A binder to this site on RNA 2',3'-cyclic phosphodiesterase, from the Terrabacteria group, faced two kinds of chemistry side by side: a helical stretch rich in carboxylates, and strands offering nonpolar side chains and backbone hydrogen bonds. Covering nonpolar surface is generally favorable, but polar groups that lose their water need new partners.

The target sequence was: MRLFVAINFDQNVKDYLSEVQALVRSTAFKGNYTLYDNFHLTLRFLGEFPEGEVDTFCDCLDELACDAKPFTIRIGDINSFNRKDKHIVYVDVTENKEELYKLAKKLNEIIDKTIEVEDKTPFKPHITIGREVVFKNMQTALNVAPYPHPILVNEVSLMLSSRNKHNVLTYTPLYTVRLGEE

The starting nanobody was: QVQLVESGGGSVQAGGSLRLSCAASGTTSNLFLVGWFRQAPGKEREGVAALNVVVGLGYYADSVKGRFTVSLDNAKNTVYLQMNSLKPEDTALYYCAAVESVLARWYRPRDYDYWGQGTQVTVSA

Co-folded model of the target and the binder:
Amino acid sequence: MRLFVAINFDQNVKDYLSEVQALVRSTAFKGNYTLYDNFHLTLRFLGEFPEGEVDTFCDCLDELACDAKPFTIRIGDINSFNRKDKHIVYVDVTENKEELYKLAKKLNEIIDKTIEVEDKTPFKPHITIGREVVFKNMQTALNVAPYPHPILVNEVSLMLSSRNKHNVLTYTPLYTVRLGEE
Amino acid sequence: QVQLVESGGGSVQAGGSLRLSCAASGTTSNLFLVGWFRQAPGKEREGVAALNVVVGLGYYADSVKGRFTVSLDNAKNTVYLQMNSLKPEDTALYYCAAVESVLARWYRPRDYDYWGQGTQVTVSA
């Protein structure tokens, strides 16, 4: 099972992300755009694990829920990571990014003392909205109003990355915890 | 509304097997978990196993891992608990429960919205 740990968003945030994505799409020849239901902020990639190890990660999330408290963030700004002429386009965290670093650090400490995870990719808080994006004009500035509300981060989910019956990449929650619980 | 009906309880000797059934009816398309709970006399109701009905993944208490298996028959809208290598300490009233919220911790009775009436499992030495 291909697993990762993430923060998911409500409909209002996903509607905003979809609107930003539509603007990006209008300025590009092509791209692989994140599905509405797949918008998320990854805290930790885990990689491939057998089903029997899912309970171990559930226990890690239970411990995280006891050790971490809810906080708010704000999102906005469009950024990209360039790979030749193909881009990974994302929405950035504009306020309280340090709280996300603290949360990810706690999560990594709990996981790394409990189970071997090969993926050591450094945490960079971001919300991917498109991959392999090819812009029509590399000089185009995209002006997007930030999301106008603080976003409560109070839930963390263990996610399955799989393909459904139609070969569509799907992210499914396996286990969700609320931060600040006993 | 979801209704749950358990069946398959009974008496067996230690080392035996039983299969419990949980037939679900009503508006079941939004279910996230179908869980199995048990309660022995004088004890708290405890989570035994659960099935994530979206992806077919089972969760298990440490006391039953390797002995119990959850599965789904989509055609019958029924979740099974296969109980192998039964022990006297498995003796309890077994309940089926279901919940729609992805926030539900699979082992917490309070997180479940729908409950069956229970079926008795008795394992003699």

Numbering runs sequentially along each chain rather than following an antibody scheme. All structures and binding effects were computed, not measured, and may be mistaken.

In the first step, the model predicted that L57M greatly weakened the interface. Leu57, in the binder's CDR2 loop, had nestled among the target's Met1, Glu51, Val54 and Leu174, whereas the variant could not be placed reliably. Methionine is also nonpolar, so leucine's branched shape may have mattered.

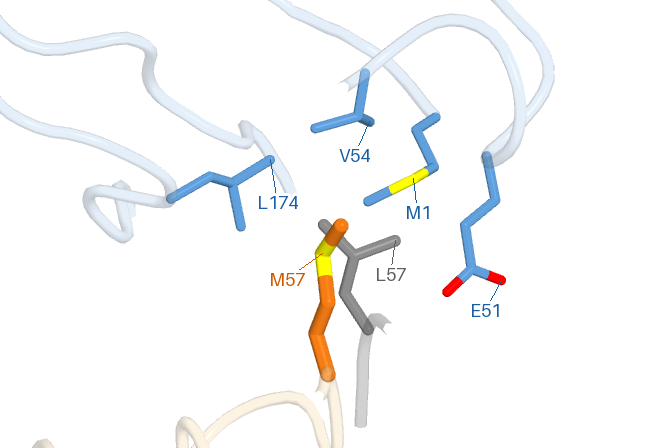
L57M beside target Met1, Glu51, Val54 and Leu174, with the old side chain gray, the new one orange and target residues blue. Only one of the repeated predictions is pictured each time, with dashes for its possible hydrogen bonds; the text follows the consensus of the predictions, so the two can differ.

The prediction for V55L was severely impaired binding. Val55 in CDR2 had rested against the target's Leu160 and Thr172, and leucine left the binding position uncertain. Perhaps there was no room for an extra carbon.

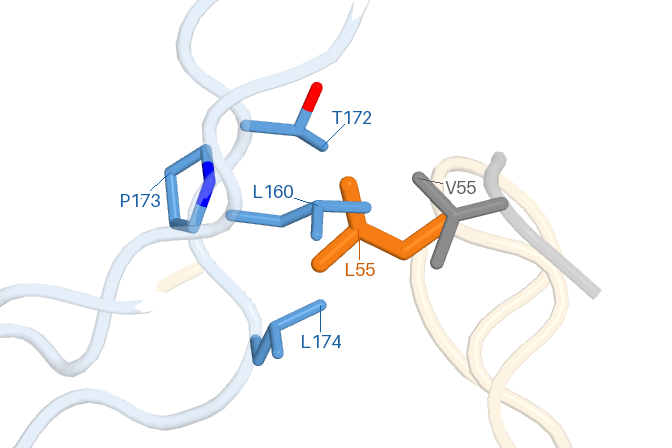
V55L laid onto the earlier pose, near target Leu160, Thr172, Pro173 and Leu174.

V102M appeared to have little effect on predicted binding and was not kept. In CDR3, the backbone of Val102 had hydrogen-bonded to the target's Thr176. Methionine instead touched target Pro173, possibly an even trade.

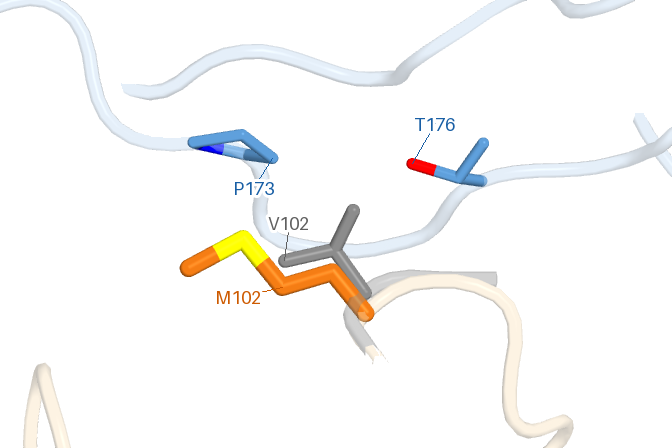
V102M with target Pro173 and Thr176.

According to the model, L103P weakened the interface sharply. Leu103 in CDR3 had lain against the target's Glu155 and Thr176, and no dependable complex emerged with proline. Its ring restricts the backbone, which may have disturbed the neighboring hydrogen bond from binder Val102.

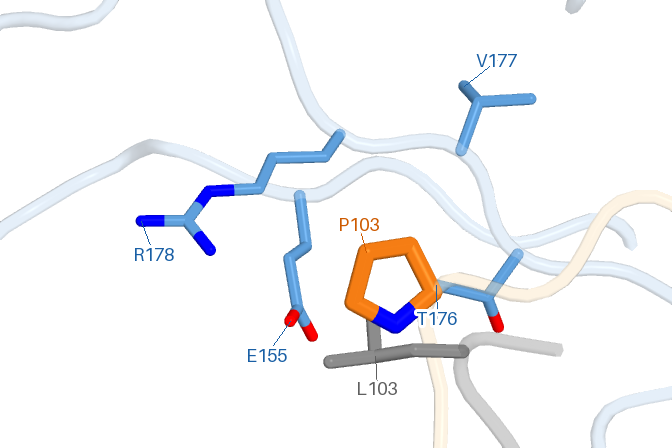
L103P with target Glu155, Thr176, Val177 and Arg178.

For R108Q, the computed result was impaired binding. Arg108 in CDR3 had formed a salt bridge with the target's Glu181. Neutral glutamine cannot pair charges, a plausible reason why this variant lacked a well-defined placement.

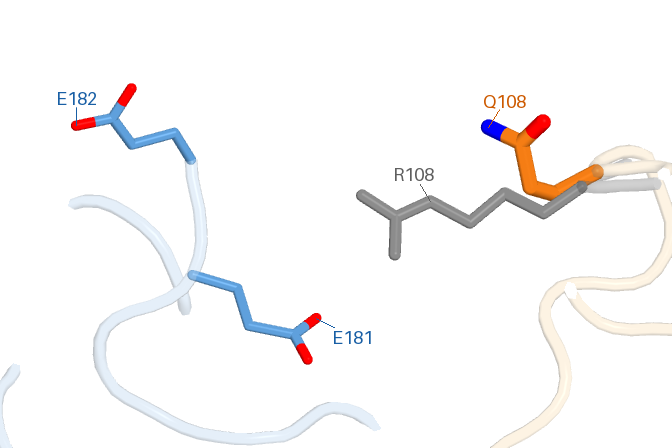
R108Q with target Glu181 and Glu182.

F32L/Y59T/R105N appeared to impair predicted binding heavily, leaving no trustworthy pose. Phe32 in CDR1 had only grazed the target's Pro173 and Leu174. Tyr59 in CDR2 had contacted target Cys58 and hydrogen-bonded to the backbone of Leu174, while Arg105 in CDR3 had paired with target Asp62 and leaned on Tyr175. This step could not apportion the loss among the three mutations.

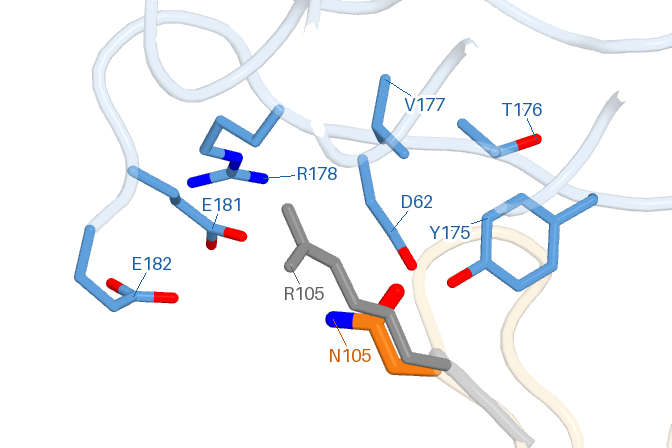
R105N from the triple mutant, laid onto the earlier pose near target residues including Asp62 and Tyr175.

The model indicated that R105L alone made the interface much weaker, and the variant's position was unresolved. Leucine could in principle still touch the target's Tyr175 but offers nothing to Asp62, suggesting that arginine's charge or reach was important.

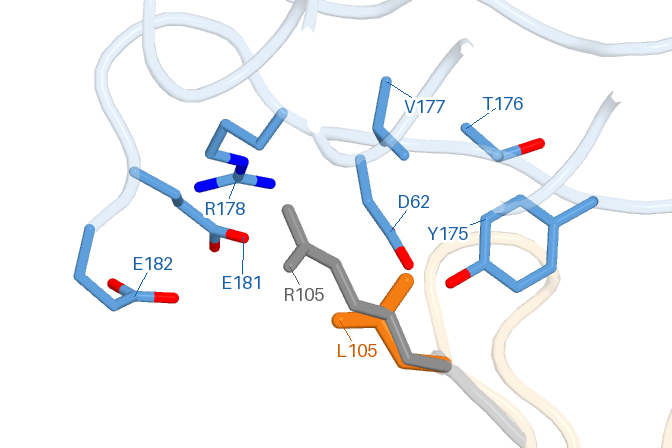
R105L laid onto the earlier pose, with target residues including Asp62 and Tyr175.

Model output for N52D showed greatly impaired binding, with no convincing arrangement of the chains. Asn52 in CDR2 had hydrogen-bonded to the backbone of the target's Pro173. Aspartate has nearly the same shape but cannot donate to a carbonyl, and its charge probably suited this acidic site poorly.

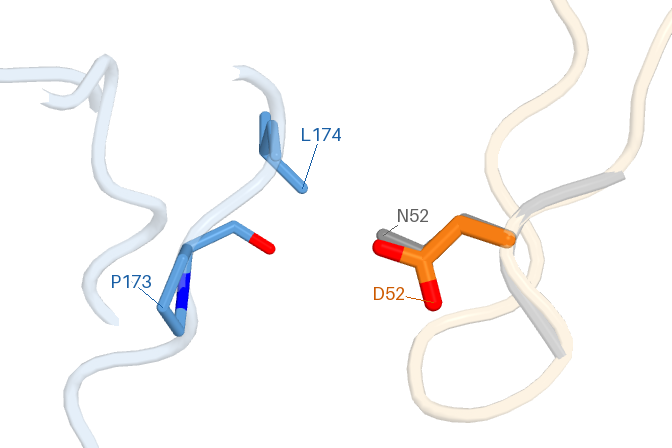
N52D laid onto the earlier pose, beside target Pro173 and Leu174.

Y59D appeared to damage predicted binding severely, and no secure pose was found. It removed the binder tyrosine that had reached the target's Cys58 and Leu174. It also introduced a carboxylate near target Asp55, so repulsion may have compounded the lost packing.

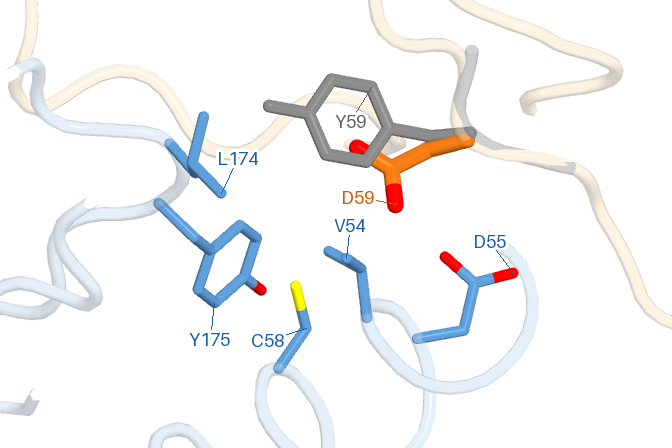
Y59D laid onto the earlier pose, near target Val54, Asp55, Cys58, Leu174 and Tyr175.

The model judged that L57R greatly weakened the interface, and it could not settle on a placement. The target's Glu51 might seem an inviting partner for arginine, but the leucine's other target neighbors, Met1, Val54 and Leu174, were nonpolar. Together with L57M, this suggested a niche poorly suited to long, flexible side chains.

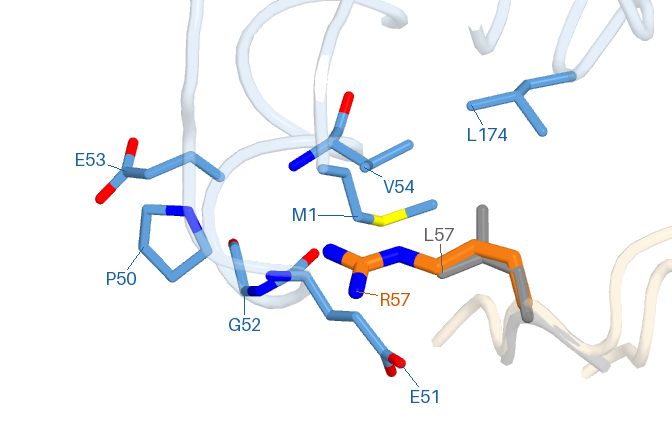
L57R laid onto the earlier pose, with target residues including Met1, Glu51, Val54 and Leu174.

The prediction for V102L was much improved binding, and it replaced the starting nanobody as the best design so far. Leu102 both touched the target's Pro173 and shared a backbone-to-backbone hydrogen bond with Thr176, whereas valine and methionine had each made only one of these contacts.

The pose also shifted. Binder Phe32 and Val55 gained contact with target Leu174, and binder Tyr59 with target Val54. Meanwhile, target Leu174 lost its contact with binder Leu57 and its hydrogen bond to Tyr59, and framework Lys65 lost its salt bridge to target Asp55. The gain may therefore have reflected the whole rearrangement.

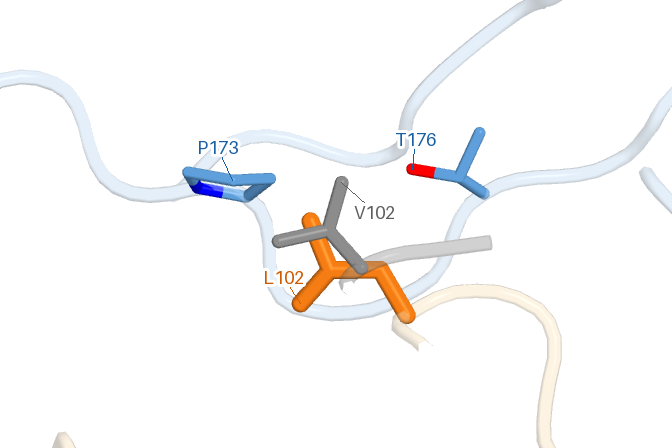
V102L with target Pro173 and Thr176.

L102V/L103Q/Y107H appeared to improve predicted binding further, and all three mutations were carried forward. The restored Val102 gave up target Pro173 but kept the backbone bond to Thr176, so leucine was not indispensable there. Binder Leu103 had touched the target's Thr176 and Val177; glutamine stayed against Thr176 and added a hydrogen bond to Glu155. In CDR3, Tyr107 had by now only brushed target Asp59, and His107 made no lasting contact. The bond to Glu155 was an attractive explanation, but no mutation was isolated.

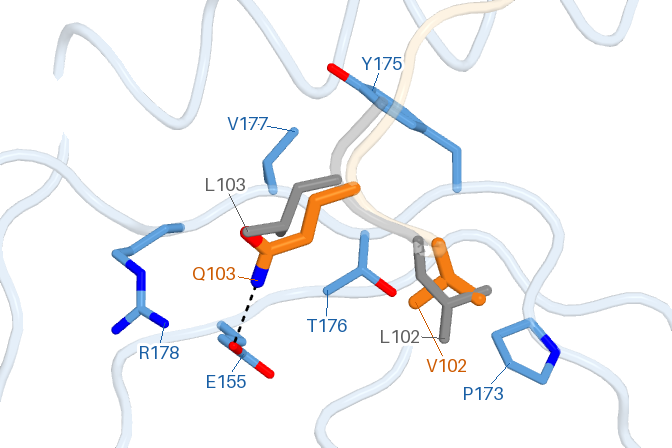
L103Q and L102V with target residues including Glu155, Pro173 and Thr176.

Tried on this new background, R105L greatly weakened the modelled interface and gave no reliable complex. Binder Arg105 had been bridging the target's Asp55, Asp59 and Asp62 while lying against Cys58 and Tyr175. Leucine presumably left that acidic cluster without its central countercharge.

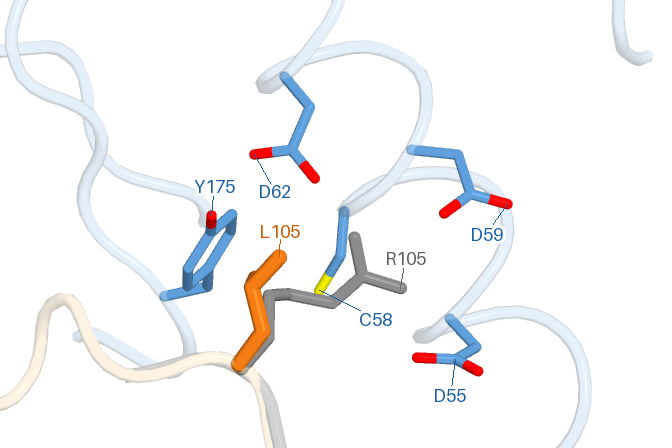
R105L laid onto the earlier pose, among target Asp55, Cys58, Asp59, Asp62 and Tyr175.

For N52S, the model returned impaired binding. In the best design so far, Asn52 only skimmed the target's Leu174, and serine found no consistent partner. So small a change in contacts did not explain the loss.

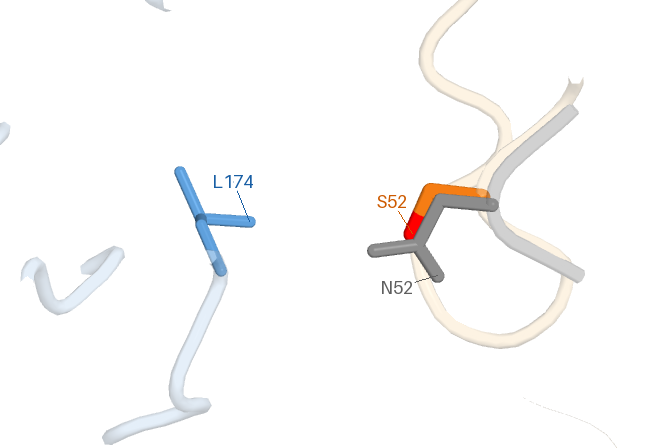
N52S beside target Leu174.

Q103H appeared to improve predicted binding and became the best design so far. Histidine preserved glutamine's hydrogen bond to the target's Glu155 and its contact with Thr176, then added a hydrogen bond to Arg178 and packing against Val177 and Arg178. Its flat ring can both donate and accept hydrogen bonds, which may have suited a spot flanked by opposite charges. Elsewhere, binder Leu57 regained target Leu174, and binder Val102 settled against target Thr176.

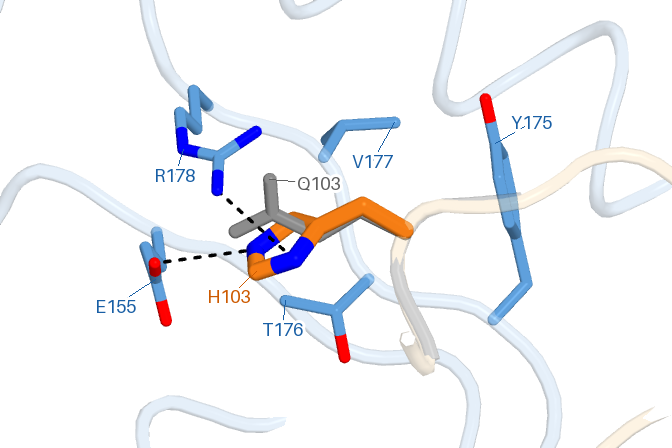
Q103H with target Glu155, Tyr175, Thr176, Val177 and Arg178.

The model suggested that G56E left the interface about as strong as before, and the mutation was not retained. Neither glycine nor glutamate at this CDR2 position engaged the target steadily, which probably explained why the added charge was tolerated.

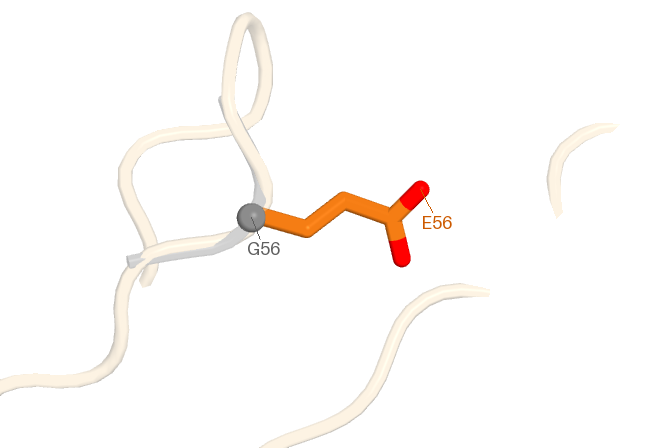
G56E, with no target residue close enough to be drawn.

The computed outcome for V55S/L57R/A104K was severely impaired binding, without a credible pose. Binder Val55 had covered the target's Leu160 and Thr172, and binder Leu57 had occupied its largely nonpolar niche, while Ala104 in CDR3 had scarcely reached target Tyr175. Lost nonpolar packing was a likely cause, consistent with L57R earlier, although the individual effects could not be separated.

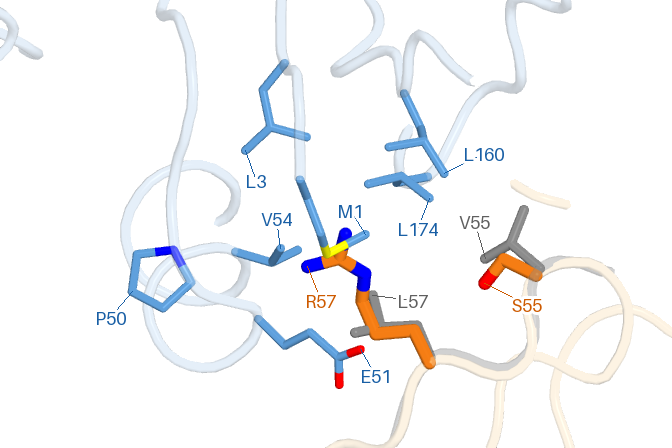
L57R and V55S laid onto the earlier pose, near target residues including Met1, Val54, Leu160 and Leu174.

The best design overall differed from the start by L103H/Y107H. It was predicted to bind far better, with a confidently modelled interface.

Its sequence was: QVQLVESGGGSVQAGGSLRLSCAASGTTSNLFLVGWFRQAPGKEREGVAALNVVVGLGYYADSVKGRFTVSLDNAKNTVYLQMNSLKPEDTALYYCAAVESVHARWHRPRDYDYWGQGTQVTVSA

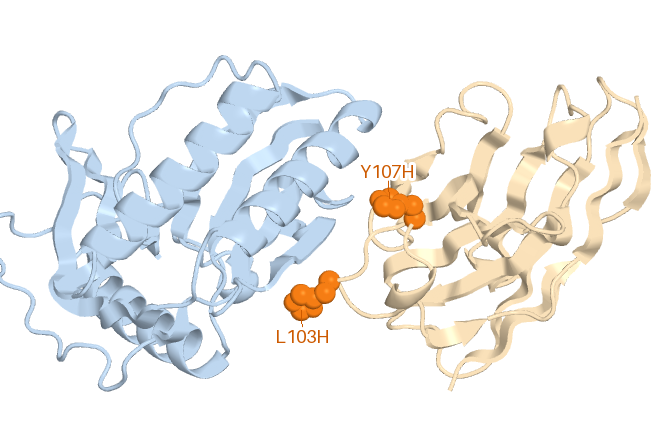
The whole final complex, with the target pale blue, the binder pale orange and side chains that differ from the start as orange spheres.

Against this target, the predictions favored branched nonpolar side chains in CDR2: Val55 over the target's Leu160 and Thr172, and binder Leu57 among target Met1, Val54 and Leu174, flanked by the binder's aromatic Phe32 and Tyr59. Facing the acidic helix, they favored positive charge, especially binder Arg105, with Arg108 pairing with target Asp62 and binder Trp106 hydrogen-bonding to target Asp55. Along the strands, they favored a backbone bond from binder position 102 to target Thr176, and histidine at binder position 103 linking target Glu155 and Arg178.

The changes to avoid in the binder, by these predictions, were removing either arginine, replacing Asn52, putting aspartate at 59 or proline at 103, and lengthening the side chains at 55 or 57, where even conservative substitutions fared badly.